# Nanobody designs against an ECF-subfamily RNA polymerase sigma-70 factor from Sphingomonadaceae

Target sequence: MLETCSDSAINAENRPSSCGDEAGETKRRLVRTELAYCYQRYRSMATRRLRDEIMADDAMQTFALKALEHFEQLRDAEAVQAWLRRLFEATLIDLGTRCQRDVASGRPNAAEL

Starting nanobody, numbered sequentially along the chain: QVQLQESGGGLVQAGGSLRLSCAASGSISGFNDVGWYRQAPGKQRELVAVIIPGYKIYADSVKGRFTISRDNAKNTVYLQMDSLRPEDTAVYYCNANSPSRGDEEYWGQGTQVTVSS

Structure prediction before any mutation:
């Protein structure tokens, strides 16, 4: 009854094919599917936060590409929405930090008014 | 059941262009994402481009040179490849995911693209 993925020598000899051989393919499919469902919602959130549609589109491309290239970091299928949210937030924070450096190095925030 | 078949590959000189086609035997209009991957000899399969409703996503290595599109009336997804480079040499695969969060993913058999310098 307890068929578990474990590091035991017997399960290792039964190979990852029974436990994890499809994990990467499953993760890629789950991330792509969830991203397709949620993309427009996240874009709306990015637009509201950044108040700049060009920046929002750039953030969304960066976020989506990271998700599609780094799907292996997803620990389990039930976490895909939370994982995408964390990746989205990190992307916006990184973009905001870059924008803060640009303003500090060149123009104060008053220049955007 | 959907079956995908790639075509349009071939040999081309660097700087040249090719258009890949992915024909579906069933409708792809119900799928949430359709895309292209490529695999060079001895390397892992990598993302090229994905099209989802209203949006297109490109790998950094092809951005500005490649364009993905879909024509639901023809049940076809295209990859226009411009300014080709030797590092674009690979077998190109199209792919579509089930519209539900079911477990079906469809792959074509691949088409070879070879870019000579």
């Amino acid at each position: 009854m307890l068929e578990t993925c474990s590091d035991s020598a017997i399960n290792a000899e039964n190979r990852p094919s029974s436990c994890g051989d499809e994990a990467g393919e499953t993760k890629r499919r789950l991330v792509r599917t969830e991203l397709a469902y949620c993309y427009q919602r996240y874009r709306s959130m990015a637009t509201r936060r950044l108040r700049d549609e060009i920046m929002a589109d750039d953030a969304m491309q960066t976020f989506a590409l990271k998700a599609l290239e780094h799907f292996e970091q997803l620990r389990d299928a039930e976490a895909v929405q939370a994982w995408l949210r964390r990746l989205f937030e990190a992307t916006l924070i990184d973009l905001g930090t870059r924008c803060q450096r640009d303003v500090a190095s060149g123009r104060p925030n008053a220049a955007e008014l | 059941q959907v079956q995908l078949q790639e075509s349009g590959g071939g040999l081309v000189q660097a700087g040249g262009s090719l258009r890949l086609s992915c024909a579906a035997s069933g409708s792809i209009s119900g799928f949430n994402d359709v895309g292209w991957y490529r695999q060079a000899p001895g390397k892992q399969r990598e993302l090229v481009a994905v099209i989802i409703p209203g949006y297109k996503i490109y790998a950094d290595s092809v951005k500005g040179r490649f364009t993905i599109s879909r024509d639901n009336a023809k049940n076809t997804v295209y990859l226009q490849m411009d300014s080709l480079r030797p590092e674009d040499t690979a077998v190109y695969y199209c792919n579509a995911n089930s519209p539900s969060r079911g477990d079906e993913e469809y792959w074509g058999q691949g088409t070879q693209v070879t870019v000579s310098s």

All structures and outcomes here come from computed predictions, and no affinity has been measured.

## The surface around target Arg32, Tyr39 and Leu68

Grafting Val50 to Met (CDR2) and Asp103 to Tyr (CDR3) onto the starting nanobody, which serves as the reference, loosens its predicted grip. Met50 touches target Leu68 as valine did, while Tyr103 and binder Asn97 gain contacts with target Thr33. The framework fares less well: binder Tyr37 loses target Arg28 and Arg32, and Leu47 loses target Leu68. These losses may outweigh the gains, though neither replacement can be singled out.

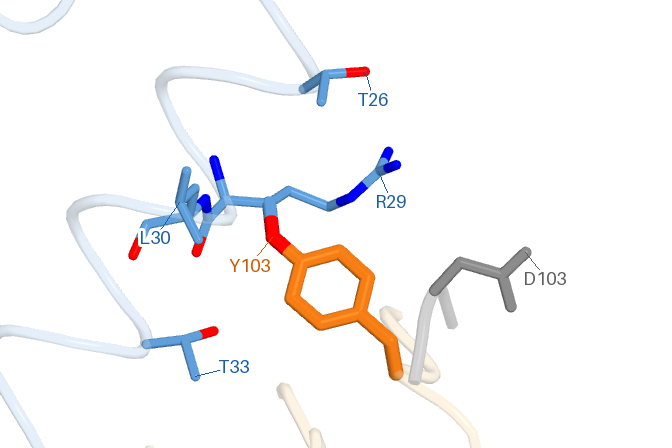
Asp103 to Tyr near target Arg29 and Thr33, with the old binder laid onto the new pose; in close-ups the old side chain is gray, the new one orange and target residues blue. Dashes in these pictures mark polar contacts in a single prediction; the text counts only contacts that most of the models share.

Once Asp33 to Gly is in CDR1, affinity is expected to be about unchanged, and the reference stands. The aspartate's salt bridge to target Arg32 disappears, as do the framework's hydrogen bond to that arginine and its salt bridge to target Glu25. Binder Asn97 and Asp103 may compensate by settling against target Arg29, with Asn97 also hydrogen bonding to Arg32. The charge at position 33 thus appears dispensable.

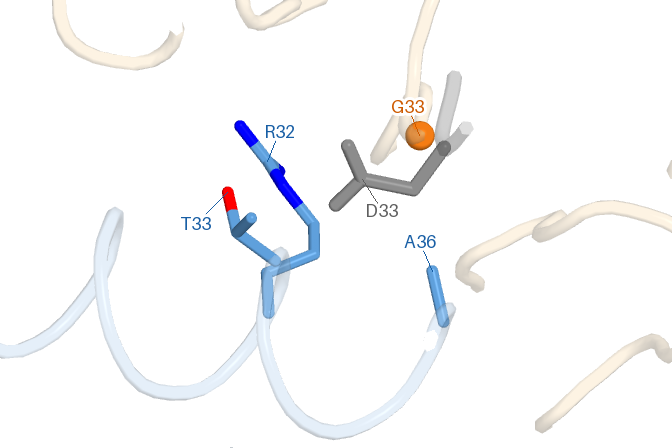
Asp33 to Gly beside target Arg32, Thr33 and Ala36.

Carrying Val34 to Pro (CDR1) and Ile57 to His (CDR2), the nanobody is probably a much weaker binder than the reference. No reliable complex emerges. Val34 only grazes target Arg32, whereas Ile57 rests on target Tyr39, Ala64 and Leu68. Polar histidine may suit that hydrophobic patch poorly, and proline could distort the binder's backbone.

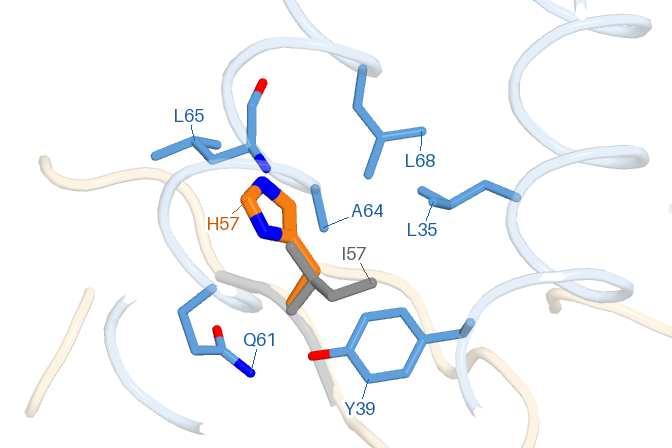
Ile57 to His, overlaid on the earlier pose near target Tyr39, Ala64 and Leu68.

Versus the reference, a design with Tyr55 to Leu (CDR2) and Asn95 to Arg (CDR3) is predicted to bind far worse. Its placement on the target is uncertain. It gives up a ring that lies across target Tyr39, Gln40 and Arg43, and puts a positive charge where Asn95 hydrogen bonds to target Arg32. Either lost packing or repulsion could be responsible.

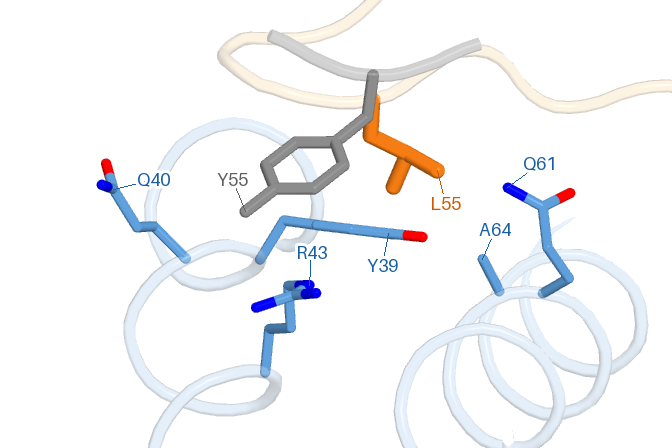
Tyr55 to Leu, overlaid on the earlier pose near target Tyr39, Gln40 and Arg43.

Introducing Val50 to Arg alone greatly loosens the modelled grip. No convincing binding mode remains. The valine sits against target Leu68 and near target Arg32, so a long, positive side chain plausibly meets both crowding and a like charge.

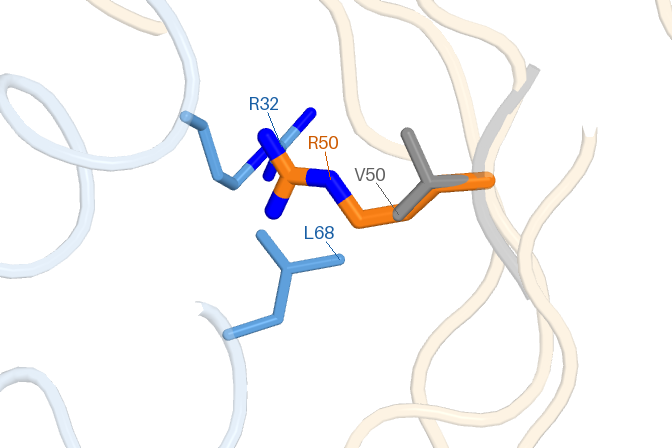
Val50 to Arg, overlaid on the earlier pose near target Arg32 and Leu68.

With Asp33 to Trp and Ala59 to Tyr (CDR2) in the sequence, computed affinity is much lower. Trp33 trades the salt bridge for packing against target Arg32 and Leu68, while position 59 still only brushes target Leu65 and Glu69. The nanobody shifts, breaking framework contacts with target Glu25, Arg28 and Leu68. Since glycine is tolerated at 33, added bulk is a likelier cause than lost charge.

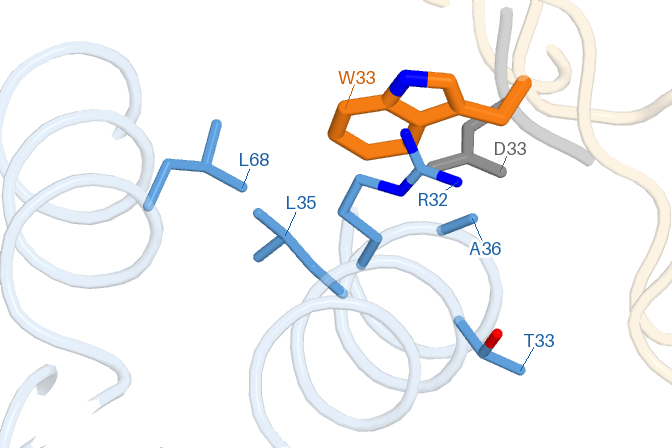
Asp33 to Trp near target Arg32, Leu35 and Leu68.

## CDR1 and CDR2 along the target helices

Bearing Asn32 to Ile and Asp33 to Ser in CDR1, the nanobody is predicted to be a stronger binder, and this design becomes the reference. Asn32 scarcely reaches target Ala36 and Tyr37, but isoleucine packs against both, a good chemical match for a methyl group and an aromatic ring. Ser33 holds target Arg32 through a hydrogen bond in place of the salt bridge, and binder Asn97 gains one to target Thr33. The added packing is a plausible source of the gain, although the replacements are not tested separately.

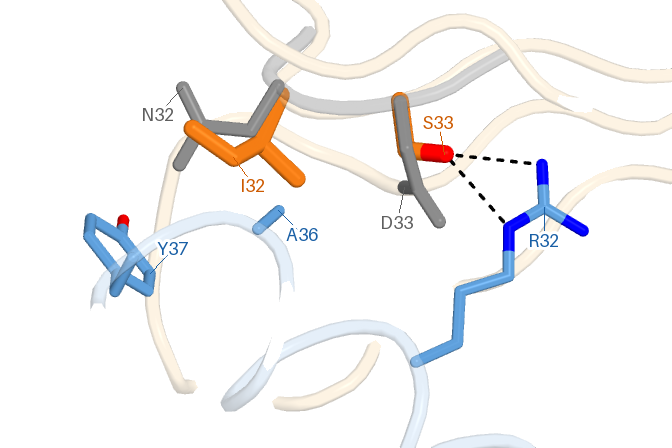
Asn32 to Ile and Asp33 to Ser near target Arg32, Ala36 and Tyr37, with the old binder laid onto the new pose.

Against this reference, Tyr55 to Lys with Ile57 to Arg is expected to bind far worse. The complex cannot be placed with confidence. Lysine removes the ring and brings a like charge toward target Arg43, while arginine puts a charge where Ile57 covers target Ala64, Leu65 and Leu68. Both seem poor matches for this surface.

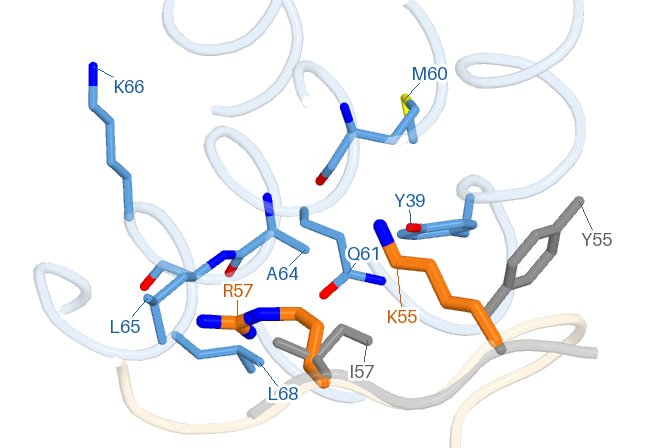
Tyr55 to Lys and Ile57 to Arg, overlaid on the earlier pose near target Tyr39, Ala64 and Leu68.

## CDR3 beside target Thr33 and CDR2 beside target Ala64

Grafting Asn97 to Tyr and Asp103 to Gly onto the reference weakens its predicted hold. Tyr97 keeps the hydrogen bond to target Thr33 and adds packing there and on target Arg29, but Gly103 loses the aspartate's contacts with Arg29. The pose moves: binder Pro99 reaches target Thr33, Glu105 forms salt bridges with target Arg29 and Arg32, and framework Tyr37 loses its hydrogen bond to Arg32. The new contacts apparently do not repay the rearrangement.

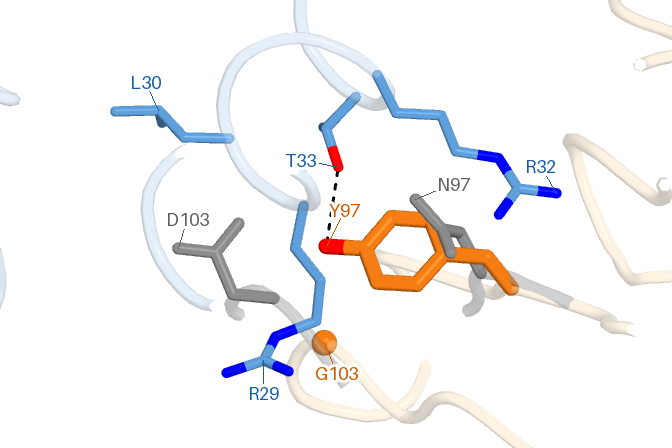
Asn97 to Tyr and Asp103 to Gly near target Arg29, Arg32 and Thr33.

Once Ser100 to Tyr and Asp103 to Tyr are in CDR3, modelled affinity stays about the same, and neither is kept. Ser100 only grazes target Tyr37, and Tyr100 finds no lasting partner. Tyr103 retains a backbone hydrogen bond to target Arg29 and moves its packing to target Thr33. Its tolerance here casts suspicion on Met50 in the first design.

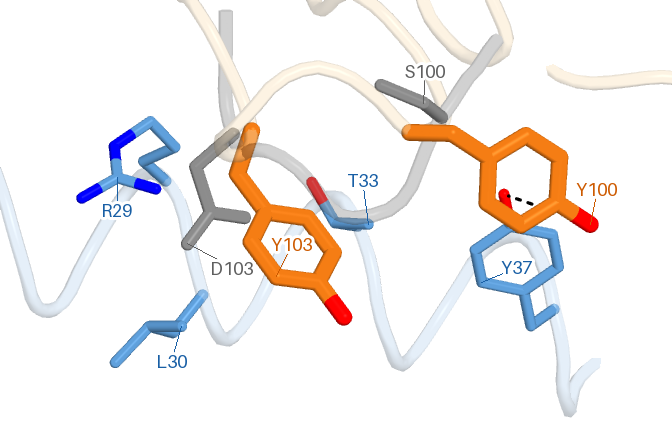
Ser100 to Tyr and Asp103 to Tyr near target Arg29, Thr33 and Tyr37.

Carrying Ile57 to Met and Tyr106 to Phe (CDR3), the nanobody is probably a far weaker binder than the reference. Met57 keeps target Ala64 but loses Leu65 and Leu68, while position 106 has no stable target contact in either form. Small gains at binder Ile32 and Asn97 do not rescue the design. The lost packing suggests that this patch favors isoleucine's branched shape as well as its hydrophobicity.

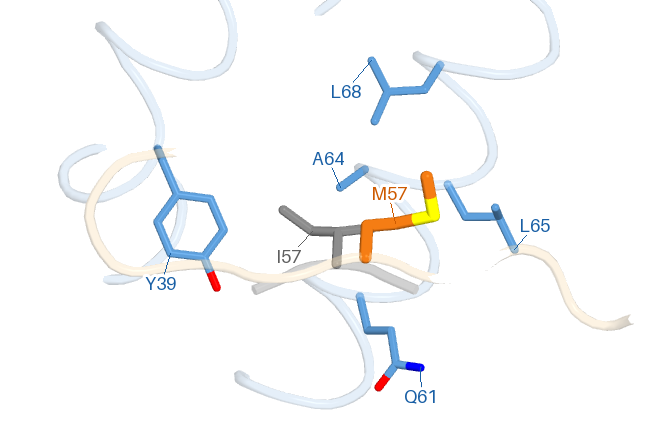
Ile57 to Met near target Ala64, Leu65 and Leu68.

Versus the reference, Asp103 to His is predicted to bind about equally well and is not adopted. Packing on target Arg29 lapses, but the backbone hydrogen bond to it survives, as with tyrosine. The side chain at 103 therefore seems to matter little.

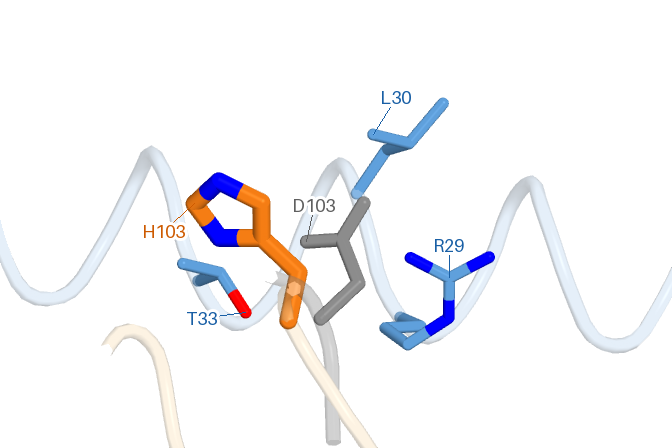
Asp103 to His beside target Arg29, Leu30 and Thr33.

## CDR2 around target Tyr39

Adding Pro53 to Phe and Tyr55 to Phe loosens the computed grip. Phe55 preserves the contacts with target Tyr39, Gln40 and Arg43, and Phe53 packs on target Ala36 and Tyr37, where proline only brushed Ala36. However, the nanobody shifts. Despite new CDR3 contacts, binder Ile52 loses target Tyr39 and framework Tyr37 loses its bond to target Arg32. The large ring at 53 may displace the loop, though the missing hydroxyl at 55 could also count.

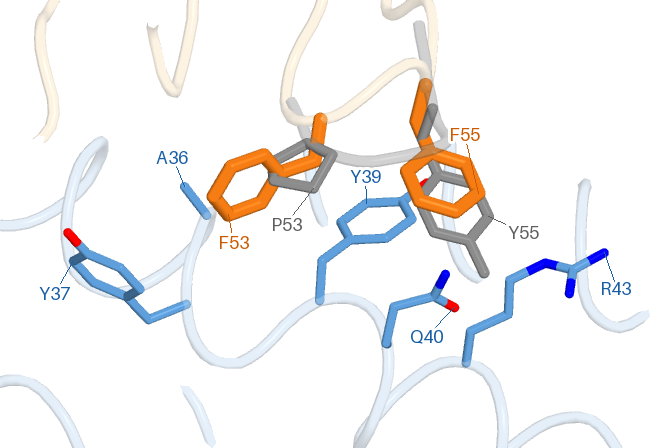
Pro53 to Phe and Tyr55 to Phe near target Ala36, Tyr37, Tyr39 and Arg43.

With Ile52 to Val and Tyr55 to Trp in place, affinity is expected to be lower. Val52 still contacts target Ala36 and Tyr39, but Trp55 leaves the tyrosine's site for target Met60. As the pose changes, the backbone hydrogen bond to target Gln61 passes from binder Lys56 to Tyr58. The larger indole may not fit where tyrosine does.

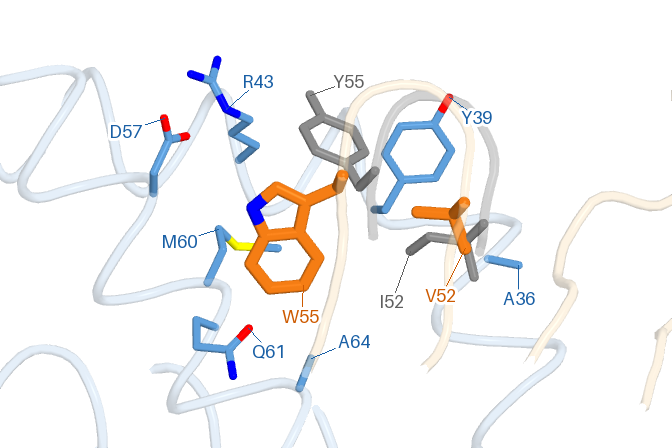
Ile52 to Val and Tyr55 to Trp near target Ala36, Tyr39, Arg43 and Met60.

## The CDR3 flanks and the hydrophobic patches

Carrying Tyr106 to Trp alone, the nanobody is probably a stronger binder, and the design becomes the reference. Neither residue touches the target consistently, so the contacts do not explain the gain.

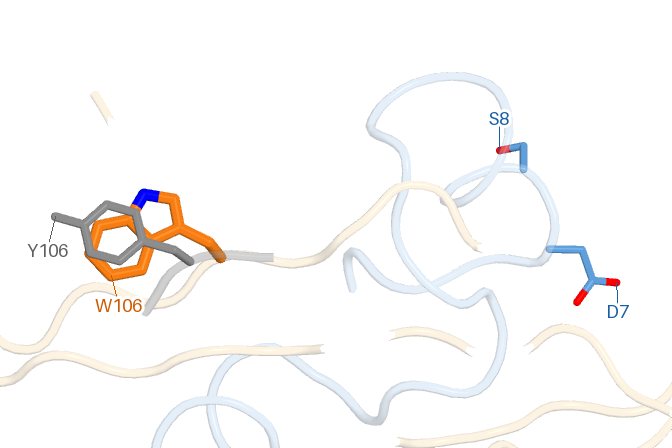
Tyr106 to Trp, shown with target Asp7 and Ser8.

Relative to that reference, Asp103 to Thr with Glu105 to Trp is predicted to bind far worse. No dependable pose is found. Asp103 makes only glancing contact here, whereas Glu105, though close to target Glu25, forms a salt bridge with target Arg28 and leans on Arg29. Because position 103 accepts other residues, losing the glutamate is the likelier cause.

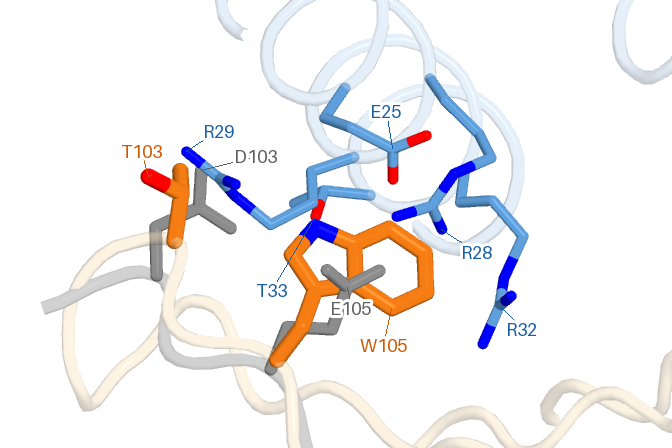
Asp103 to Thr and Glu105 to Trp, overlaid on the earlier pose near target Glu25, Arg28 and Arg29.

Grafting Ile57 to Thr onto the reference sharply loosens its predicted grip. Isoleucine packs against target Tyr39, Ala64, Leu65 and Leu68, but threonine only skims Gln61, Ala64 and Leu65, and the pose shifts. Threonine is also branched, yet smaller and polar, so this single replacement suggests that the patch needs nonpolar bulk too.

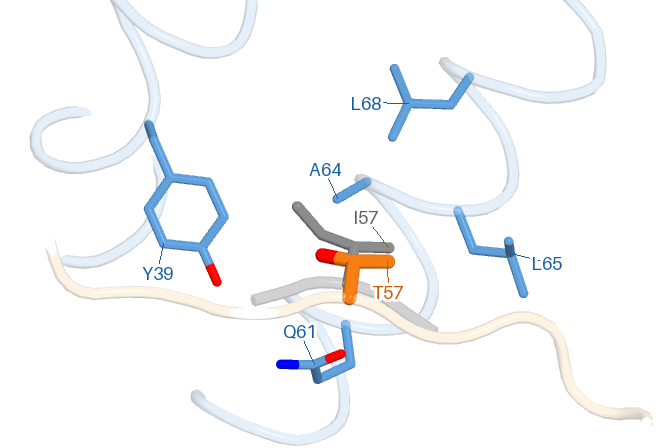
Ile57 to Thr near target Tyr39, Ala64, Leu65 and Leu68.

Once Ile32 to Ser and Val50 to Ala are in the sequence, modelled affinity is much lower. The nanobody has no well-defined position on the target. Ile32 covers target Ala36 and Tyr37, and Val50 meets target Arg32 and Leu68 in the reference. Shrinking both probably removes too much packing, though their shares cannot be separated.

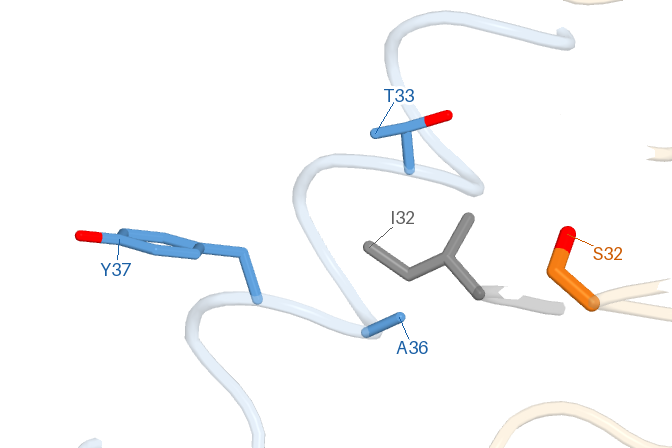
Ile32 to Ser, overlaid on the earlier pose near target Thr33, Ala36 and Tyr37.

With Asn95 to Asp and Asn97 to Ile in CDR3, the nanobody is predicted to be a stronger binder, and both replacements are kept. Asn95 hydrogen bonds to target Arg32, whereas the similarly sized but negative aspartate forms salt bridges with both Arg28 and Arg32. Ile97 gives up a hydrogen bond to target Thr33 and packs against Arg32. Together they plausibly suit arginine's charged tip and aliphatic stem.

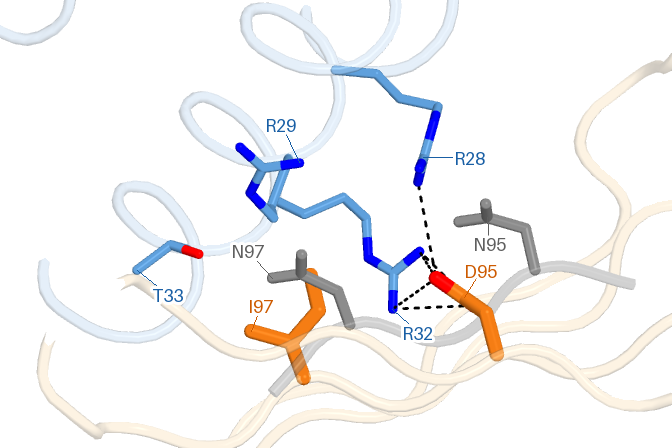
Asn95 to Asp and Asn97 to Ile near target Arg28, Arg32 and Thr33.

## The assembled interface

This last design is the best overall. It carries Asn32 to Ile, Asp33 to Ser, Asn95 to Asp, Asn97 to Ile and Tyr106 to Trp, and is predicted to bind far better than the starting nanobody, with a confidently modelled interface.

Final sequence: QVQLQESGGGLVQAGGSLRLSCAASGSISGFISVGWYRQAPGKQRELVAVIIPGYKIYADSVKGRFTISRDNAKNTVYLQMDSLRPEDTAVYYCDAISPSRGDEEWWGQGTQVTVSS

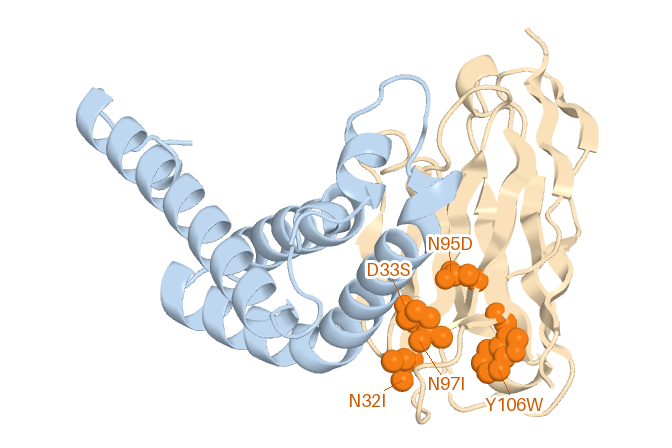
The final complex, with the target pale blue, the binder pale orange and side chains that differ from the start as orange spheres.

## What the target asks of a binder

Around target Arg28, Arg29 and Arg32, the predictions favor acidic residues at binder positions 95 and 105, nonpolar packing from Ile97 and a small residue such as serine at 33. Framework Tyr37, Arg45, Leu47 and Trp107 support this arrangement, and several poorer designs disturb their contacts.

On the hydrophobic surfaces, they favor branched aliphatic side chains: binder Ile32 on target Ala36 and Tyr37, Val50 near target Arg32 and Leu68, and Ile57 on target Tyr39, Ala64 and Leu68. Binder Ile52 and Tyr55 are best retained beside target Tyr39. Positions 100 and 103 appear permissive, and Trp106 is favored without an evident contact.

The predictions disfavor polar residues at 57, positive charge at 50, 55 or 95, and large rings at 33, 53 or 97 that accompany a shifted pose, although most of that evidence comes from paired replacements.